Designing a nanobody against Meiotically up-regulated protein 113

The target is Meiotically up-regulated protein 113, from unclassified Caudoviricetes: MNEQRLYLMENSAQLRKIGVAKNPLTRKRQLELASGQRIKILKCWETVGVKALEVERSLHVQYARRRLQGEWFAYIGIPEIEMLSGYDLIECNHDGSIRRRT

The starting nanobody, numbered sequentially along its chain: DVQLVESGGGLVQPGGSLRLSCAYSGSTYNIVYIDWYRQAPGKERELVAGINLRSKNPADSTNYADSVKGRFTISRDSAKNTVYLQMNSLKPEDTAVYYCNAERVDGTSEDDYWGQGTQVTVSS

Folding the sequences together gives this model.
Amino acid sequence: MNEQRLYLMENSAQLRKIGVAKNPLTRKRQLELASGQRIKILKCWETVGVKALEVERSLHVQYARRRLQGEWFAYIGIPEIEMLSGYDLIECNHDGSIRRRT
Amino acid sequence: DVQLVESGGGLVQPGGSLRLSCAYSGSTYNIVYIDWYRQAPGKERELVAGINLRSKNPADSTNYADSVKGRFTISRDSAKNTVYLQMNSLKPEDTAVYYCNAERVDGTSEDDYWGQGTQVTVSS
């Protein structure tokens, strides 16, 4: 089955969510329907050598002081996520499919 | 770019019906969703209904806000590049400017486009 991907999303209040999903587009849609708010995917990654859920948990601990409401955080930048030590992140398409050609 | 033109708004009595149209044109190949949002005075813009243009199963392609389920129906005519919102059993709380939105996704590129809106007024 499809592997989970790590994602960063932003809602209309400019709060950001770090999460995991097999298809981030589908997850975004679920969040939009639940909130009635427009949500944008900022970036999605495959996680190399580690489960996406483990990376998510680590990032949630790392940015705990920026949590504002539920799983929504104040500004967290793409470079901050990509610079996380010990994890190899490769950008994937917003539907969770792999970008690389082999 | 994508262009969106809404039409079909107007004044109607409670219990009445209206059909909104959203004609989309331009670079349309990668549009994933066409959505209707609405915004009443003093309120935030909210999602009303949406249709997934990439879904191969029509029964799984549409979504509705709880407040409009059973009263509103979204549909598409792909030959005309048009999405419709049939609004039945209209209530005063449905009064708002209705906006069409197209979300285009191409790999890691995501853009959204908005029409200028069409006013719907439900008043006795």
């Amino acid at each position: 089955m499809n592997e989970q991907r790590l994602y960063l999303m932003e809602n209309s209040a400019q709060l950001r969510k770090i999460g995991v999903a097999k298809n981030p587009l589908t997850r975004k849609r679920q969040l939009e329907l639940a909130s009635g708010q427009r949500i944008k995917i900022l970036k999605c990654w495959e996680t190399v050598g580690v489960k996406a859920l483990e990376v998510e948990r680590s990032l949630h601990v790392q940015y705990a002081r920026r949590r504002l409401q539920g799983e929504w955080f104040a500004y967290i930048g793409i470079p901050e996520i990509e610079m996380l030590s010990g994890y190899d992140l490769i950008e994937c398409n917003h539907d969770g499919s792999i970008r690389r050609r082999t | 770019d994508v262009q969106l033109v809404e039409s079909g708004g107007g004044l109607v009595q409670p219990g009445g019906s209206l059909r909104l149209s959203c004609a989309y044109s331009g670079s349309t190949y990668n549009i994933v969703y066409i959505d209707w949002y609405r915004q009443a005075p003093g309120k935030e813009r909210e999602l009303v209904a949406g249709i997934n243009l990439r879904s191969k199963n029509p029964a799984d392609s549409t979504n509705y806000a709880d407040s409009v389920k059973g009263r509103f129906t979204i549909s598409r005519d792909s030959a005309k590049n048009t999405v419709y919102l049939q609004m039945n059993s209209l209530k005063p709380e449905d009064t708002a400017v209705y906006y069409c939105n197209a979300e285009r996704v191409d790999g890691t590129s995501e853009d959204d486009y908005w029409g200028q809106g069409t006013q719907v007024t439900v008043s006795s």

Nothing here is measured at the bench; every structure and every effect on binding is a model's prediction.

How does the nanobody variant Glu110→Phe stack up against the starting design? Behind it in predicted binding. In CDR3, Glu110 forms a salt bridge with the target's Lys28 and hydrogen bonds with its His94 and Ile41 backbone. Phenylalanine can make none of these and only grazes the target, which probably explains the loss.

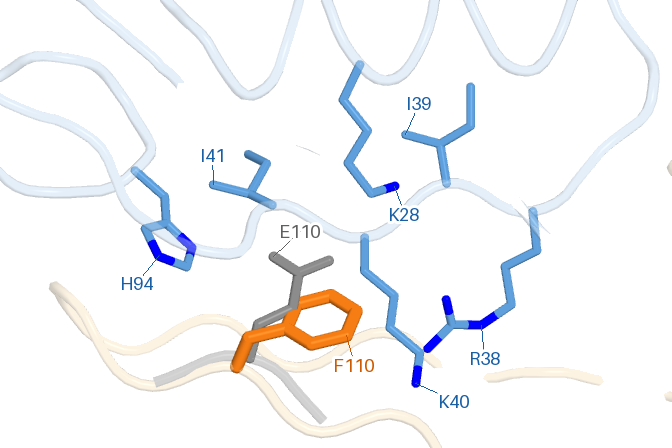
Glu110→Phe near target Lys28, Ile41 and His94, with the old side chain gray, the new one orange and target residues blue. Throughout, dashed lines are the polar contacts of just the one model drawn; some don't hold up in repeat predictions, and the text doesn't count them.

Which way does Glu110→Ile shift predicted affinity? Downward. Isoleucine removes the same polar bonds, and the model cannot place this variant reliably. With both aromatic and aliphatic replacements faring worse, the site appears to want a polar partner, and Glu110 stays.

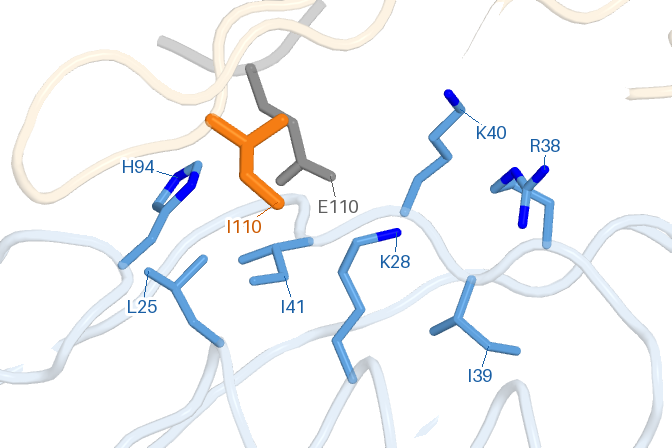
Glu110→Ile near target Lys28, Ile41 and His94.

Is Tyr33→Phe/Glu103→Arg expected to bind more strongly? No, far more weakly. Tyr33 in CDR1 rests against the target's Arg29, while Glu103 in CDR3 pairs with its Lys28 and Arg38. The variant has no dependable placement. Arginine between two positive groups would plausibly be repelled, though either substitution could contribute.

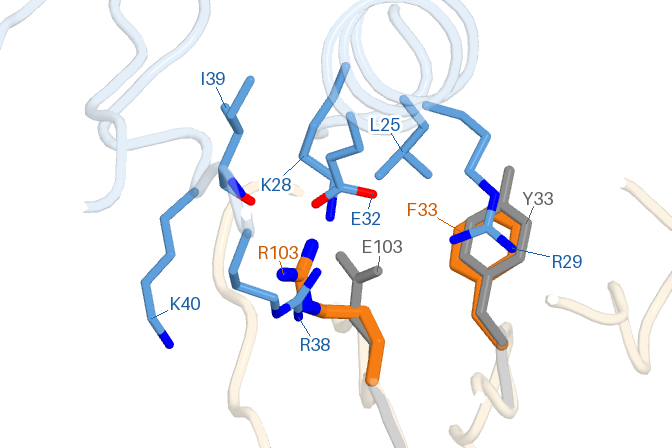
Tyr33→Phe/Glu103→Arg laid onto the earlier pose, near target Lys28, Arg29 and Arg38.

How does Gly107→Phe/Asp112→Lys compare in modelled binding? It falls far behind, with no clear docking arrangement. In CDR3, Gly107 makes a backbone hydrogen bond with the target's His94, and Asp112 a salt bridge with its Arg38. The ring may crowd the loop, or the lysine may repel Arg38; we cannot separate the two.

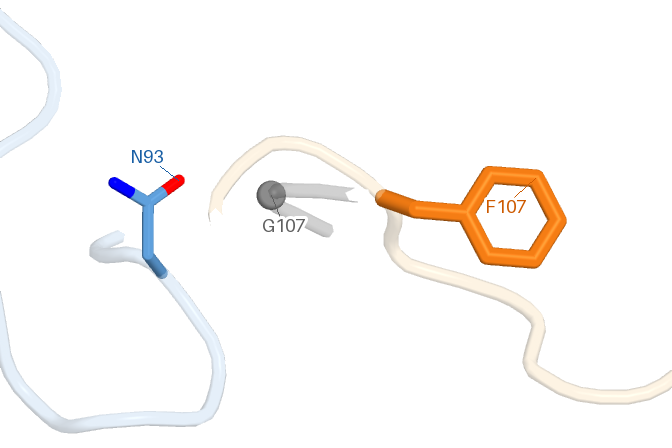
Gly107→Phe near target Asn93.

Where does Gly107→Asp take predicted affinity? Upward. Aspartate keeps the backbone bond to the target's His94 and adds contact with its Asn93, which may account for the gain. The nanobody's Glu110 meets target Leu25 but gives up its salt bridge to Lys28, so that bridge seems dispensable. This variant becomes the working design.

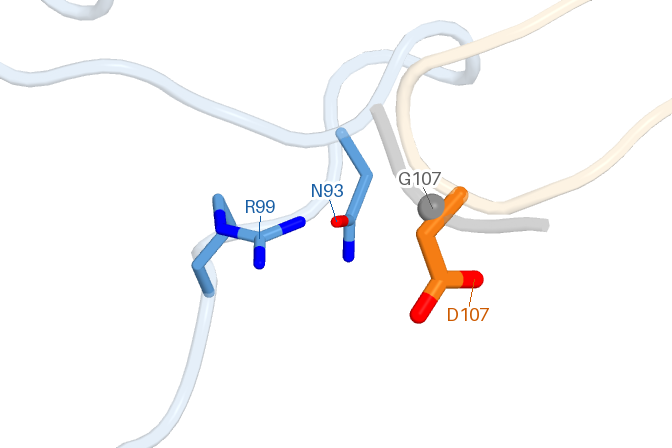
Gly107→Asp near target Asn93 and Arg99.

Is Tyr33→Phe alone predicted to be stronger than the working design? No, much weaker. Only a hydroxyl is removed, yet the nanobody shifts, and the ring leaves the target's Arg29 for its Glu32, Gly36, Gln37 and Arg38. The nanobody's Asp35 loses its salt bridge with Arg29, and its framework residues Tyr37 and Leu47 lose contacts. That rearrangement is the likely cost, and Tyr33 is retained.

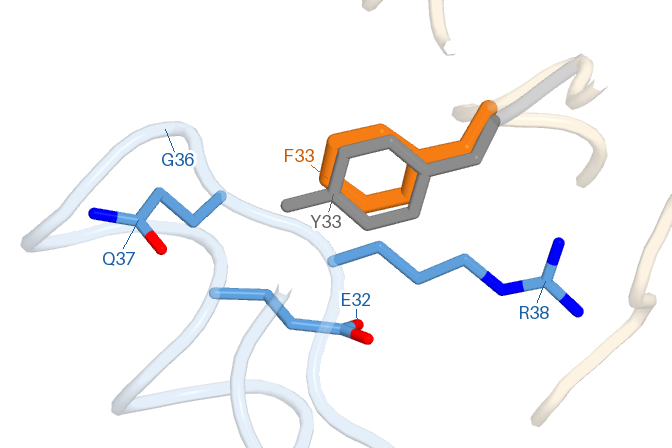
Tyr33→Phe with the old binder laid onto the new pose, near target Glu32, Gly36, Gln37 and Arg38.

How does Thr108→Gln/Ser109→Phe fare against the working design? Far behind it in computed binding. In CDR3, glutamine preserves threonine's backbone bond to the target's His94 and contact with its Arg99, while residue 109 only brushes His94 either way. The nanobody's Glu110 loses touch with target Leu25, but the contacts hardly explain so large a drop.

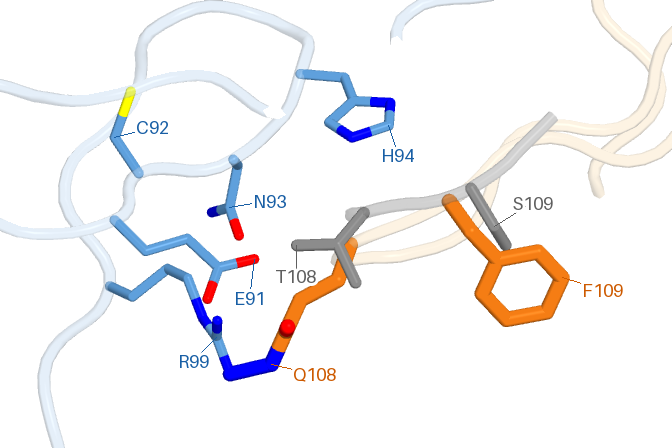
Thr108→Gln/Ser109→Phe near target Glu91, His94 and Arg99.

In which direction does Tyr33→Gln/Asp107→Thr/Asp112→Glu move predicted affinity? Steeply downward, and the model settles on no convincing complex. The original residues meet the target's Arg29, its Asn93 and His94, and its Arg38, respectively. Glutamate keeps the charge at 112, so losing the ring at 33 is a tempting explanation, but no substitution is isolated.

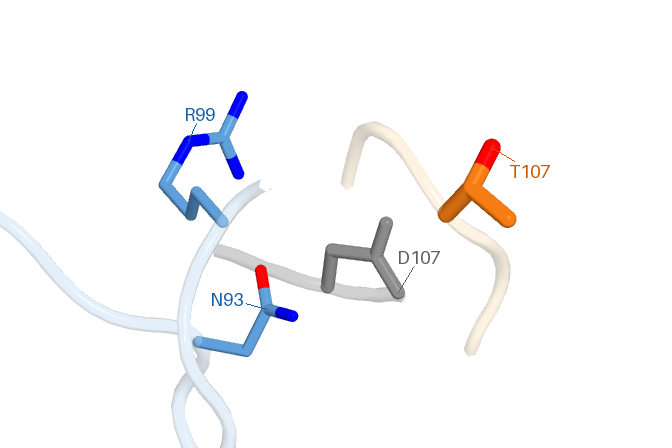
Asp107→Thr, with the variant laid onto the earlier pose, near target Asn93 and Arg99.

Is Tyr33→Phe/Asn52→Asp a stronger binder in the model? Yes, stronger. Phe33 now stays against the target's Arg29 and also reaches its Leu25. In CDR2, Asp52 just skims Arg29, where asparagine had no lasting contact, and nearby Arg54 gains contact with target Leu25 and a hydrogen bond to target Thr26.

Since Phe33 alone fares badly, Asp52 makes the difference in this pairing, perhaps because a negative charge near Arg29 steadies the original orientation. Both substitutions enter the working design.

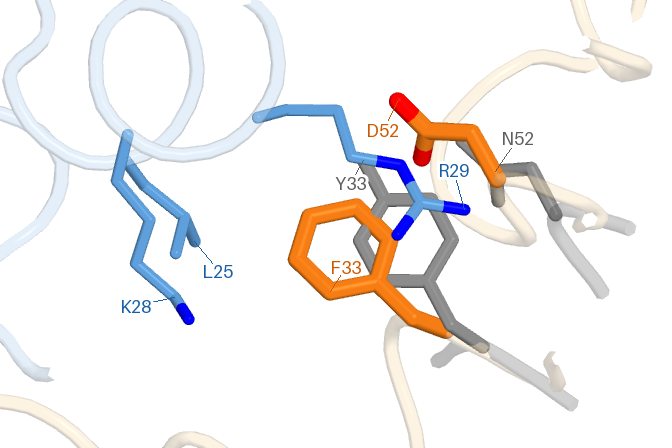
Tyr33→Phe/Asn52→Asp near target Leu25, Lys28 and Arg29.

How does Phe33→Ile/Arg54→His/Asp112→Tyr stack up in predicted binding? Far behind. Isoleucine still meets the target's Arg29 but misses its Leu25, and histidine loses arginine's hold on Leu25 and Thr26. Tyr112 lies against target Arg38 and bonds to the target's Ile39 backbone, but the salt bridge is gone. Any of these losses could matter.

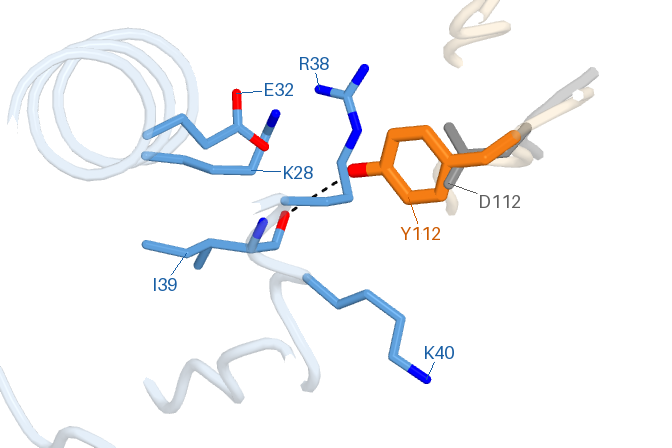
Asp112→Tyr near target Arg38 and Ile39.

Which way does Asp35→Lys/Glu103→Ser push expected affinity? Sharply downward, leaving the binding geometry uncertain. In the working design, these two acids form salt bridges with the target's Lys28, Arg29 and Arg38. Removing one negative charge and reversing the other probably spoils the match with this basic patch.

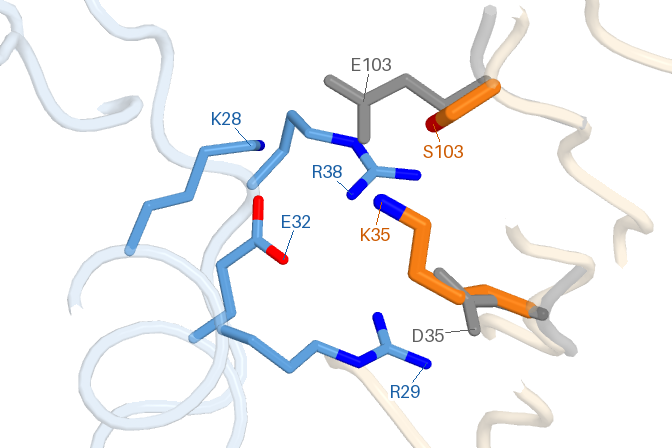
Asp35→Lys/Glu103→Ser laid onto the earlier pose, near target Lys28, Arg29, Glu32 and Arg38.

Is Asn57→Asp predicted to bind more tightly? No, about equally. This CDR2 position makes no persistent contact with the target as either residue, so the added charge appears to have no partner. The working design is unchanged.

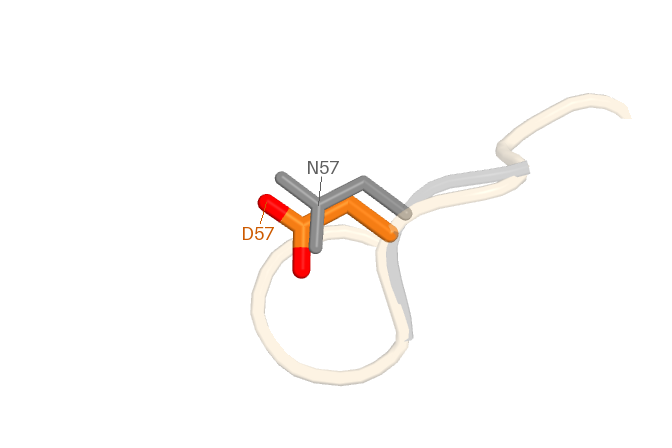
Asn57→Asp, with no target residue close enough to be drawn.

Where does Asn101→Leu/Glu103→Arg/Asp107→Glu stand in modelled binding? Far behind the working design, without a trustworthy placement. Leucine cannot supply the hydrogen bond that Asn101 in CDR3 makes with the target's Arg38, and glutamate lengthens the side chain beside its Asn93. Arginine at 103 again faces target Lys28 and Arg38, making repulsion a plausible but unproven cause.

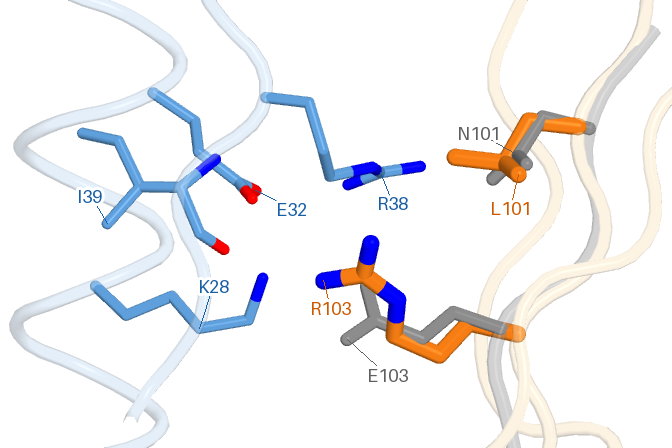
Asn101→Leu/Glu103→Arg, with the variant laid onto the earlier pose, near target Lys28, Glu32 and Arg38.

Does Thr108→Ile move predicted affinity up or down? Neither, to any clear degree. Isoleucine touches the same target residues, Glu91, His94 and Arg99, and keeps the backbone bond to His94. Threonine's hydroxyl therefore seems unnecessary, but with nothing gained, Thr108 remains.

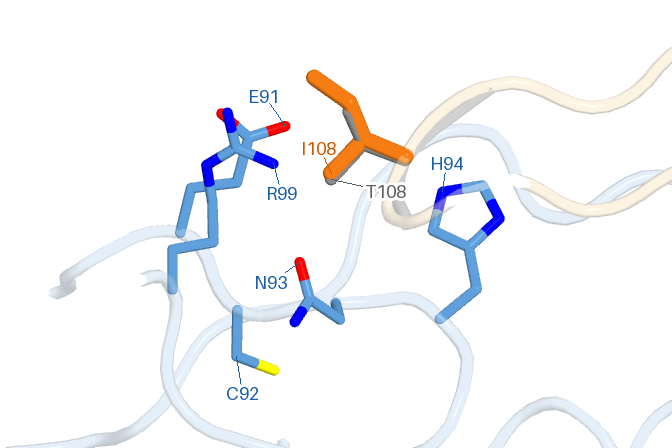
Thr108→Ile near target Glu91, His94 and Arg99.

Is Glu103→Tyr/Asp107→Asn expected to be the stronger binder? No, weaker. Tyrosine leans on the target's Lys28 but forfeits the salt bridges to it and Arg38. Asparagine keeps the backbone bond to target His94 while losing Asn93, and the nanobody's Glu110 no longer hydrogen-bonds to His94. The missing bridges are a likely cause, though both substitutions remove a charge.

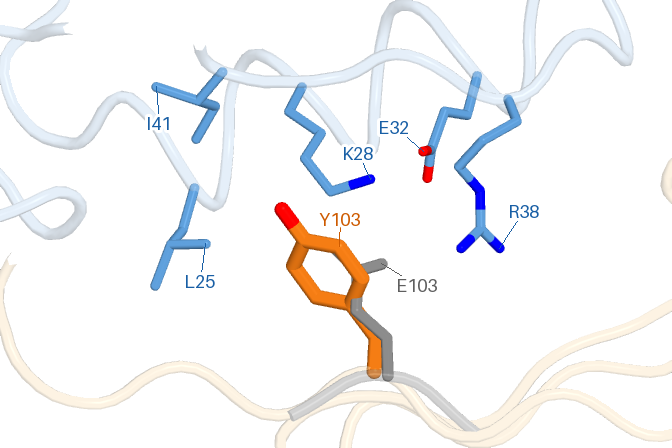
Glu103→Tyr near target Lys28, Glu32 and Arg38.

How does Leu53→Tyr/Asn57→Asp/Asp107→Gly stack up against the working design? Ahead of it in predicted binding, and all three are kept. Neither CDR2 position touches the target consistently, before or after. Glycine gives up the target's Asn93 but retains the backbone bond to its His94.

The contacts do not explain this gain. Asn57→Asp alone makes little difference, and the other two are not tested separately. The earlier advantage of Asp107 may depend on the surrounding sequence.

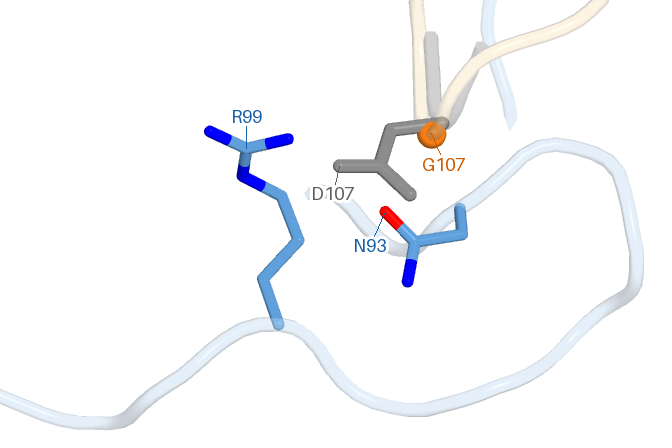
Asp107→Gly near target Asn93 and Arg99.

This variant is the best overall, with a confidently modelled interface and far better predicted binding than the start. It carries Tyr33→Phe/Asn52→Asp/Leu53→Tyr/Asn57→Asp: DVQLVESGGGLVQPGGSLRLSCAYSGSTYNIVFIDWYRQAPGKERELVAGIDYRSKDPADSTNYADSVKGRFTISRDSAKNTVYLQMNSLKPEDTAVYYCNAERVDGTSEDDYWGQGTQVTVSS

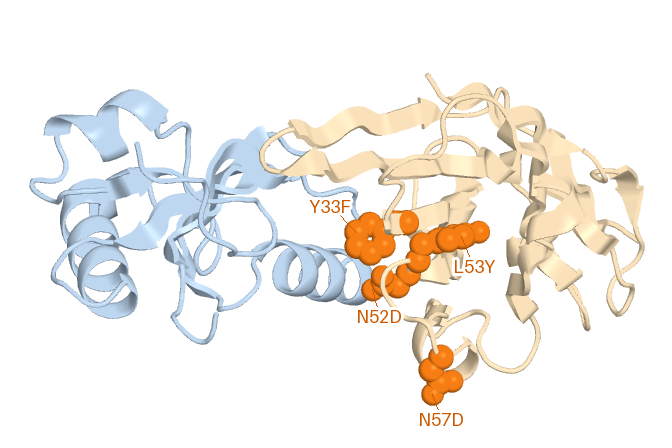
The final complex, with the target pale blue, the nanobody pale orange and side chains that differ from the start as orange spheres.

So what does this target want? The predictions favor acids facing its basic patch: the nanobody's Asp35 against Arg29, Glu103 against Lys28 and Arg38, and Asp112 against Arg38. They favor an aromatic ring at nanobody position 33, with phenylalanine accompanied by Asp52, and Arg54 reaching the target's Leu25 and Thr26. The framework's Tyr37, Leu47 and Asn63, never varied, cover the target's Glu32, Leu33, Gly36 and Arg38.

Around the target's His94, the favored designs keep backbone hydrogen bonds from nanobody positions 107 and 108, with glycine or aspartate at the first and threonine or isoleucine at the second, and a polar bond from Glu110. The predictions argue against hydrophobic residues at 110 and Phe33 without Asp52. Less certainly, since these appear only alongside other substitutions, they also disfavor bulky rings at 107 or 109 and removing or reversing the negative charges at 35, 103 and 112.